# Fitting a helical minibinder to bbp_327

How can a helical protein, whose backbone hydrogen bonds are mostly used internally, grip a surface of exposed backbone groups, isoleucines and flexible lysines? Its side chains must provide polar partners and nonpolar cover within the same small area. The surface in question belongs to the uncharacterized HIT-like protein bbp_327 from Buchnera aphidicola subsp. Baizongia pistaciae.

Target sequence: MCQNIFQKIIKGIIPSKIIYQDKEITAFHDINPIAPIHILVVPNLLIKSLNEINENNKHILGNMLYISIKIAKKFKIDKNGYRLIINCNQHGRQEIQHLHLHLLGGKKLNKI

Starting 69-residue binder: QSPEDQLEAINAEFNEAMDRGESIAALRAVRRKMLAFAEKVKGDPDLHRQARHRAANFLYNIRYVEAQQ

Modelled complex:
Amino acid sequence: MCQNIFQKIIKGIIPSKIIYQDKEITAFHDINPIAPIHILVVPNLLIKSLNEINENNKHILGNMLYISIKIAKKFKIDKNGYRLIINCNQHGRQEIQHLHLHLLGGKKLNKI
Amino acid sequence: QSPEDQLEAINAEFNEAMDRGESIAALRAVRRKMLAFAEKVKGDPDLHRQARHRAANFLYNIRYVEAQQ
């Protein structure tokens, strides 16, 4: 069985500090943060990228965004603001083929 | 109810308590439920590991809330 690093974190095979977890979503700190708050929000089921979203699983995107909103409030970055980024494939610089959302905050972020 | 469903129910209880801003004592009570569940499923190594891991993450989150007070 070949498992990526996110799958190992989700299942507790690699010890990790899980910020939030339910049946569909797991959120944890990025190991190489680029902001004071840098949290990854991922579906528990392996979905390789945004291109794998379809009518049967599109609800997961809403859940990922909603959980990100709750986490931003928990970490008190909701009032000053935060950014949510989902990278897709090479040009989007997606580094792991397991759909993930970056929640970034805790400082003023560079303009897009 | 499968043991996996029982684990997820305790986990949901913790998430709901966090969302409602319940007391540290209430959060610790839910963690104790997960630890008791972990003991109950010791015969299933994967489930036992998952339950213990969830309980450790509950503690991490409780301590985060404590540090905010």

All structures and binding effects described here are computed, not measured. Mutations are always in the binder, and each variant is compared with its parent, the best design so far.

## p.Asn57Glu, p.Asn61Leu and p.Tyr64Glu

On binder helix 3, Asn57 and Asn61 hydrogen-bond to the backbone of target Ile18. Asn61 also bonds to target Lys74, while Tyr64 rests against target Lys74 and Phe75. What happens when they become glutamate, leucine and glutamate, respectively?

The modelled interface deteriorates sharply, and the parent stays. The binder cannot be placed reliably, plausibly because neither glutamate nor leucine can replace an asparagine side chain as a hydrogen-bond donor.

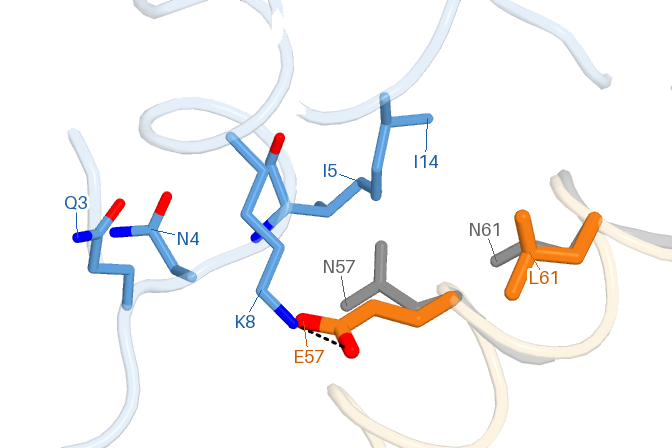
Binder p.Asn57Glu and p.Asn61Leu near target Asn4, Ile5 and Lys8, with the parent overlaid on the new pose (old side chains gray, new orange, target blue). Throughout, dashed lines are the polar contacts of just the one model drawn; the description keeps to bonds found in a majority of the models.

## p.Asn11Met, p.His53Ser and p.Tyr64Glu

Binder Asn11, on helix 1, bonds to the backbone of target Gln21, and His53, on helix 3, lies against target Gly12 and Ile18. How do Met11 and Ser53 fare alongside the same Tyr64 replacement?

The modelled interaction gets stronger, making this variant the parent. Met11 meets target Asp22, Ser53 grazes target Gly12, and Glu64 has no lasting partner. Helix 3 gains contacts along target Ile10 to Gly12, although Tyr60 loses its bond to target His29. The smaller serine may let the helix settle, but no mutation can be credited individually.

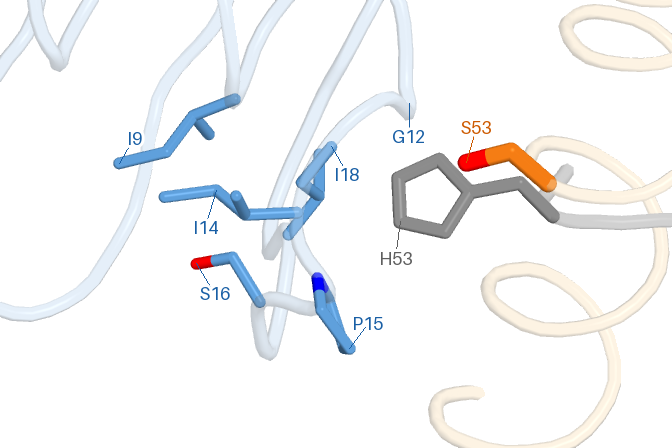
Binder p.His53Ser near target Gly12, Ser16 and Ile18.

## p.Asp46Glu

Binder Asp46, on helix 3, makes no consistent target contact. Does lengthening it to glutamate matter?

The modelled interaction is essentially unchanged, so the parent remains. Glu46 only brushes target Lys11, probably too lightly to count.

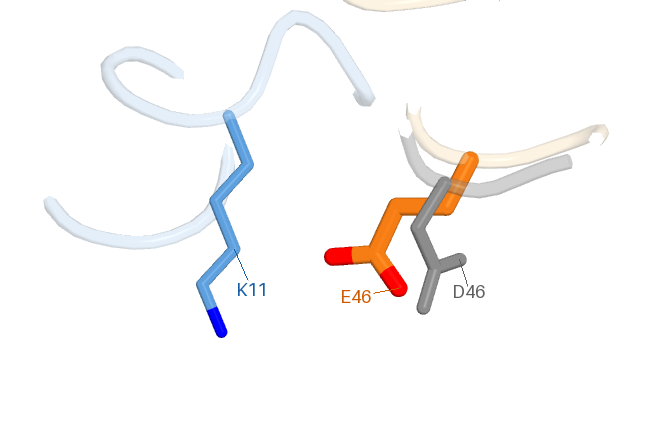
Binder p.Asp46Glu beside target Lys11.

## p.Met11Gln and p.Asp46Glu

Binder Met11 leans on target Asp22, while Asp46 remains unpartnered. What if Gln11 accompanies Glu46?

The calculation favors this pair, and both carry forward. Gln11 lies against target Gln21 and bonds to its backbone, and binder Glu8 gains a bond to the backbone of target Lys23, though helix 3 loses bonds elsewhere. Since Glu46 alone is neutral, the glutamine's amide probably accounts for the gain.

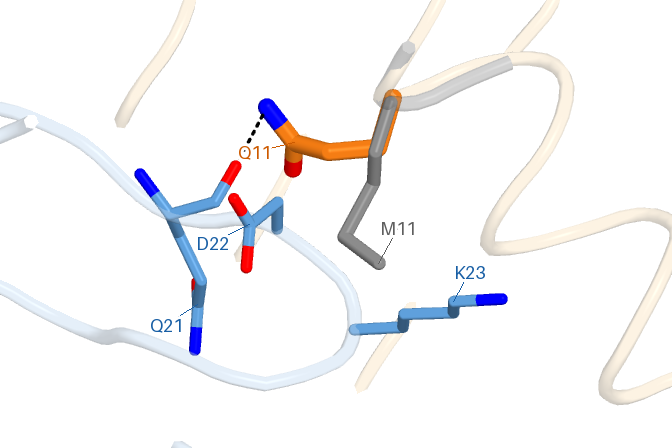
Binder p.Met11Gln near target Gln21, Asp22 and Lys23.

## p.Gln50Leu

Binder Gln50, on helix 3, sits against target Lys11. What does leucine do here?

The modelled interface holds level, and Gln50 stays. Leucine keeps the same contact, suggesting that the amide is dispensable.

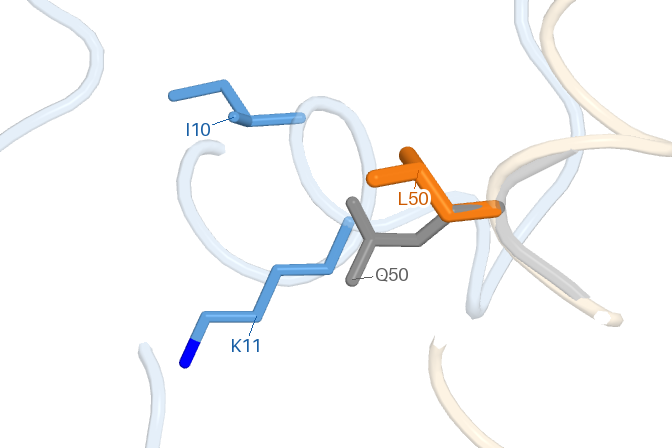
Binder p.Gln50Leu beside target Ile10 and Lys11.

## p.Arg49Lys and p.Gln50Met

Binder Arg49 covers target Gly12 and Ile13, next to where Gln50 meets target Lys11. How do lysine and methionine compare?

The modelled interaction gets weaker, and neither is kept. Met50 still meets target Lys11, but Lys49 no longer reaches target Ile13. Reduced coverage of this loop may outweigh new salt bridges from binder Glu46 and Glu64, though neither mutation is tested alone.

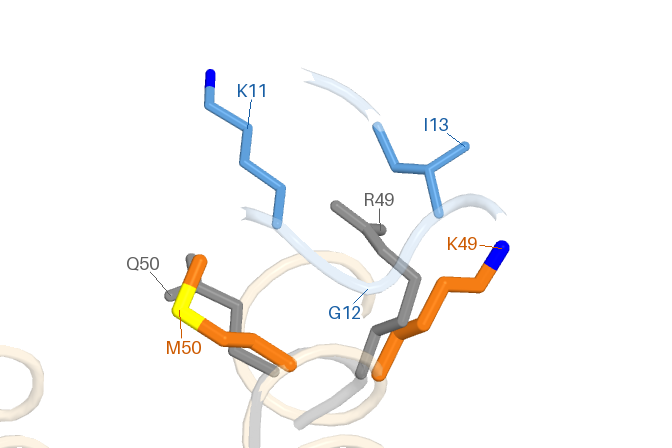
Binder p.Arg49Lys and p.Gln50Met near target Lys11, Gly12 and Ile13.

## p.Asn57Val

In this parent, binder Asn57 nestles against target Ile18. What follows from substituting nonpolar valine?

This variant is strongly disfavored by the calculation and is dropped. Valine keeps the contact, but binder Arg54 loses its hydrogen bond to target Gln21. Valine's branched shape, which suits helices poorly, may disturb the local fit.

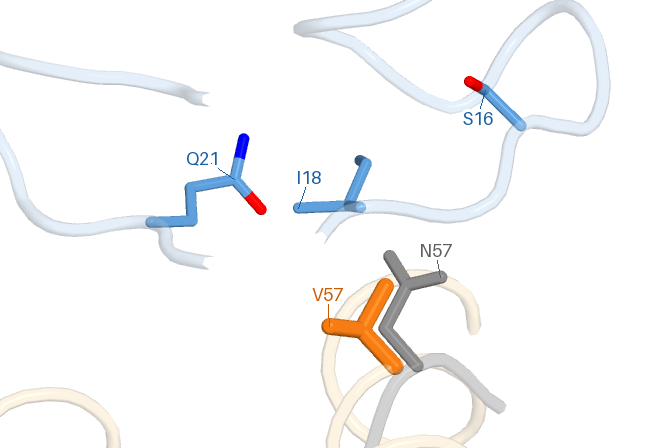
Binder p.Asn57Val near target Ser16, Ile18 and Gln21.

## p.Glu8Asp and p.Tyr60Gln

Binder Glu8, on helix 1, touches target Lys23 and bonds to its backbone. Tyr60, on helix 3, lies along target Lys17 and in this parent again bonds to target His29. What if they become aspartate and glutamine?

The modelled interface deteriorates, leaving the parent in place. Asp8 keeps its contact without the bond, Gln60 merely skims the target, and binder Arg54 and Asn61 lose hydrogen bonds. Removing the aromatic ring may loosen helix 3, but the two effects cannot be separated.

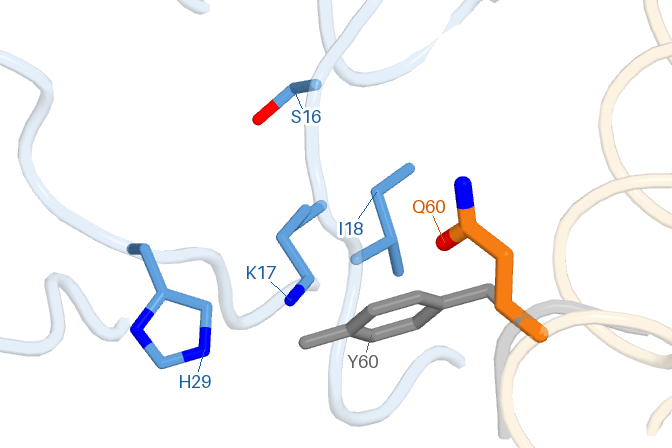
Binder p.Tyr60Gln near target Lys17, Ile18 and His29.

## p.Asp19Glu

Binder Asp19, on helix 1, forms a salt bridge with target Lys70. Does the longer glutamate change anything?

The calculation has no clear preference, so Asp19 stays. The bridge persists, presumably because the flexible lysine accommodates either length.

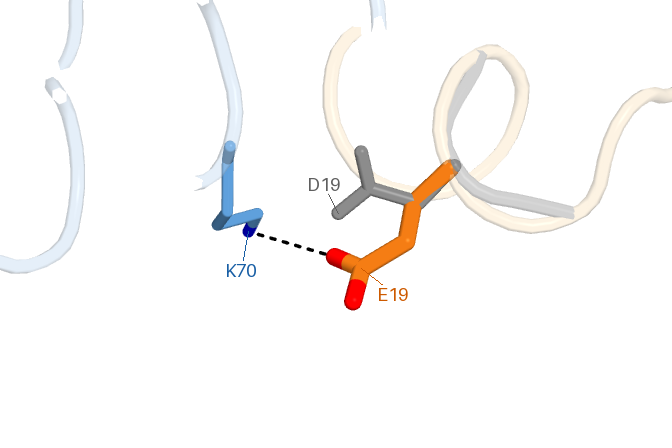
Binder p.Asp19Glu beside target Lys70.

## p.Gln11Asn

Binder Gln11 both contacts target Gln21 and bonds to its backbone. What happens on restoring the original asparagine?

The modelled interaction weakens, and glutamine is retained. Asn11 makes the bond without the packing, and binder Glu8 loses its bond to target Lys23. Glutamine's extra methylene apparently gives a closer fit.

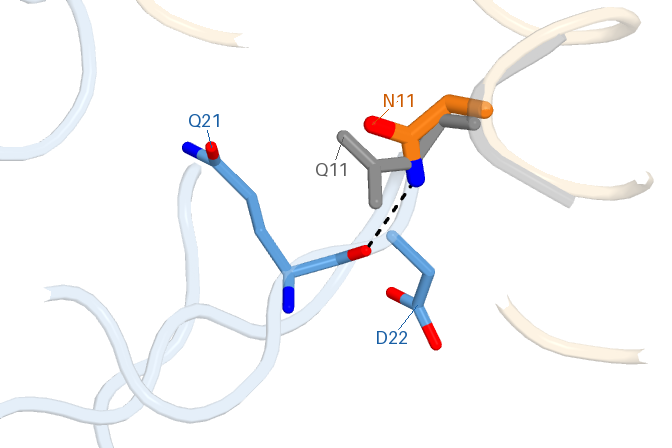
Binder p.Gln11Asn near target Gln21 and Asp22.

## p.Glu46Gln and p.Arg54Leu

On helix 3, binder Glu46 grazes target Lys11, while Arg54 presses against and bonds to target Gln21. How do uncharged Gln46 and Leu54 fare?

The modelled interaction gets much weaker, and both are discarded. Gln46 lacks a stable partner, and Leu54 hardly reaches target Gln21. Losing arginine's reach and hydrogen bond is the likelier cause, although no variant isolates it.

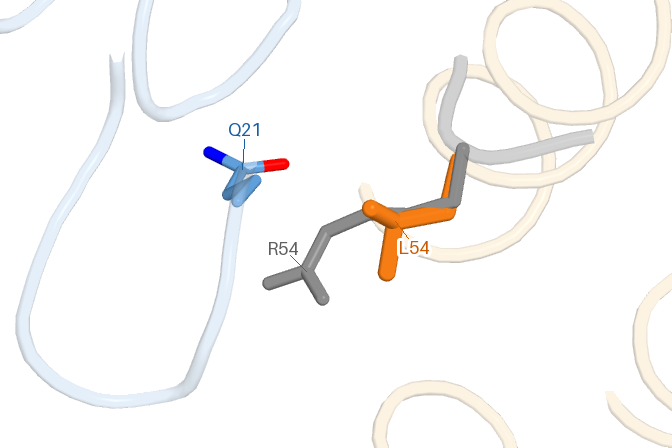
Binder p.Arg54Leu beside target Gln21.

## p.Arg49Leu

Binder Arg49 spans target Gly12 and Ile13. What if leucine takes its place?

Little changes in the modelled interaction, and the parent stands. Leucine covers both residues, unlike the earlier lysine, so coverage seems to matter more than positive charge.

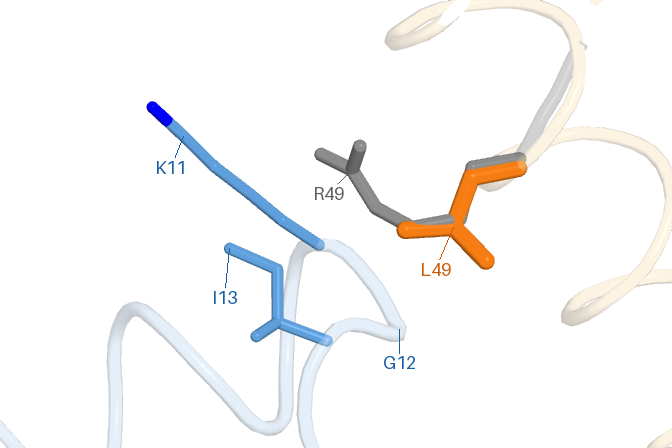
Binder p.Arg49Leu near target Lys11, Gly12 and Ile13.

## p.Asn15Val, p.Asp19Trp and p.Gln68Asp

Binder Asn15, on helix 1, contacts target Tyr20 and bonds to the backbone of target Gln21. Asp19 pairs with target Lys70, and Gln68, ending helix 3, brushes target Lys76. What do valine, tryptophan and aspartate bring?

The calculation heavily disfavors the trio, so the parent continues. The binder shifts, with Val15 against target Ile18, Tyr20 and Gln21, Trp19 against target Lys70, Ile71 and Lys74, and Asp68 unpartnered. The added packing apparently cannot repay the lost polar contacts, though individual effects are unresolved.

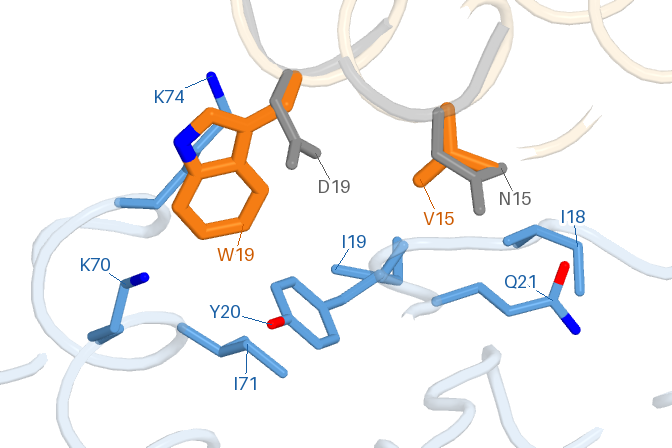
Binder p.Asn15Val and p.Asp19Trp near target Tyr20, Gln21, Lys70 and Lys74, with the parent overlaid on the new pose.

## p.Glu8Trp, p.Asn15Arg and p.Ser53Leu

Binder Glu8 engages target Lys23, Asn15 meets target Tyr20 and Gln21, and Ser53 skims target Gly12. What happens with the larger tryptophan, arginine and leucine?

The modelled interface deteriorates severely, and the variant is set aside. No dependable binding arrangement emerges. Crowding is plausible, but there are no contacts from which to assign a cause.

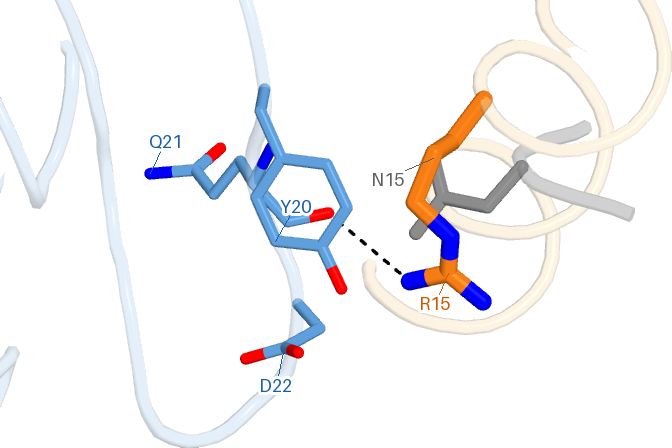
Binder p.Asn15Arg near target Tyr20, Gln21 and Asp22.

## p.Gln50Leu, p.Ala56Ser and p.Glu64Gln

Binder Gln50 touches target Lys11, whereas Ala56 and Glu64 on the same helix have no regular partners. How does a variant with Leu50, Ser56 and Gln64 compare?

It is about even with the parent in the calculation and is not adopted. Leu50 preserves the contact and the other two remain unengaged, which may explain the indifference despite some lost packing on helix 1.

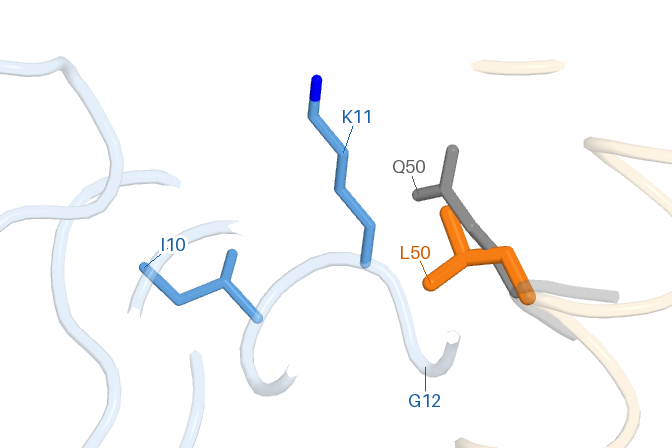
Binder p.Gln50Leu near target Ile10, Lys11 and Gly12.

## p.Glu64Leu

Binder Glu64 carries a charge without a steady target partner. What does leucine do in its place?

The modelled interface improves, and the mutation is kept. Leu64 lightly touches target Ile19, Lys74 and Phe75. Binder Asn57 bonds to the backbone of target Ile18, Tyr60 meets target Ile19, and Gln68 bonds to the backbone of target Lys74, while Glu8 loses its bond. Leucine probably suits this largely nonpolar patch and lets neighboring residues settle.

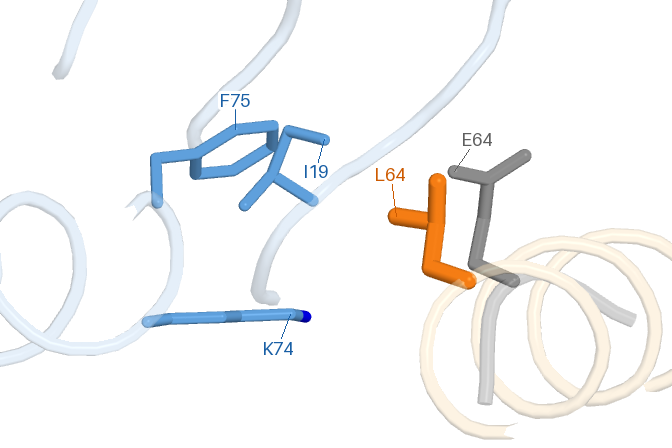
Binder p.Glu64Leu near target Ile19, Lys74 and Phe75.

## The resulting design

The best design carries p.Asn11Gln, p.Asp46Glu, p.His53Ser and p.Tyr64Leu. Its modelled interaction is far stronger than the starting binder's, and its interface is predicted with confidence.

Final sequence: QSPEDQLEAIQAEFNEAMDRGESIAALRAVRRKMLAFAEKVKGDPELHRQARSRAANFLYNIRLVEAQQ

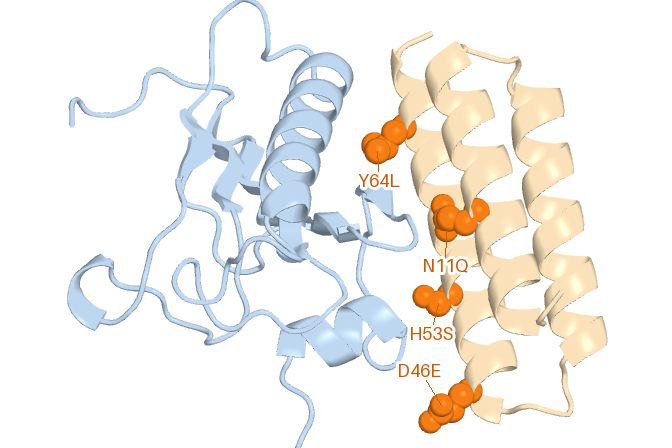
The final complex, with the target pale blue, the binder pale orange and side chains that differ from the start as orange spheres.

## What does this target want from a binder?

The predictions favor binder amides that reach the target's strand backbone: Gln11 and Asn15 at target Gln21, and Asn57 and Asn61 at target Ile18. Around these, they favor keeping the long donor Arg54, the aromatic Tyr60 and either acid at position 19, facing target Lys70. Several of these preferences rest on combined mutations.

At binder position 49, arginine and leucine serve about equally, and position 50 tolerates glutamine or leucine. Leucine is favored over glutamate at 64, while a small residue at 53 may help. The predictions argue against shortening Gln11, trading the central hydrogen-bond donors for nonpolar side chains, or enlarging positions 8, 15 and 53 together.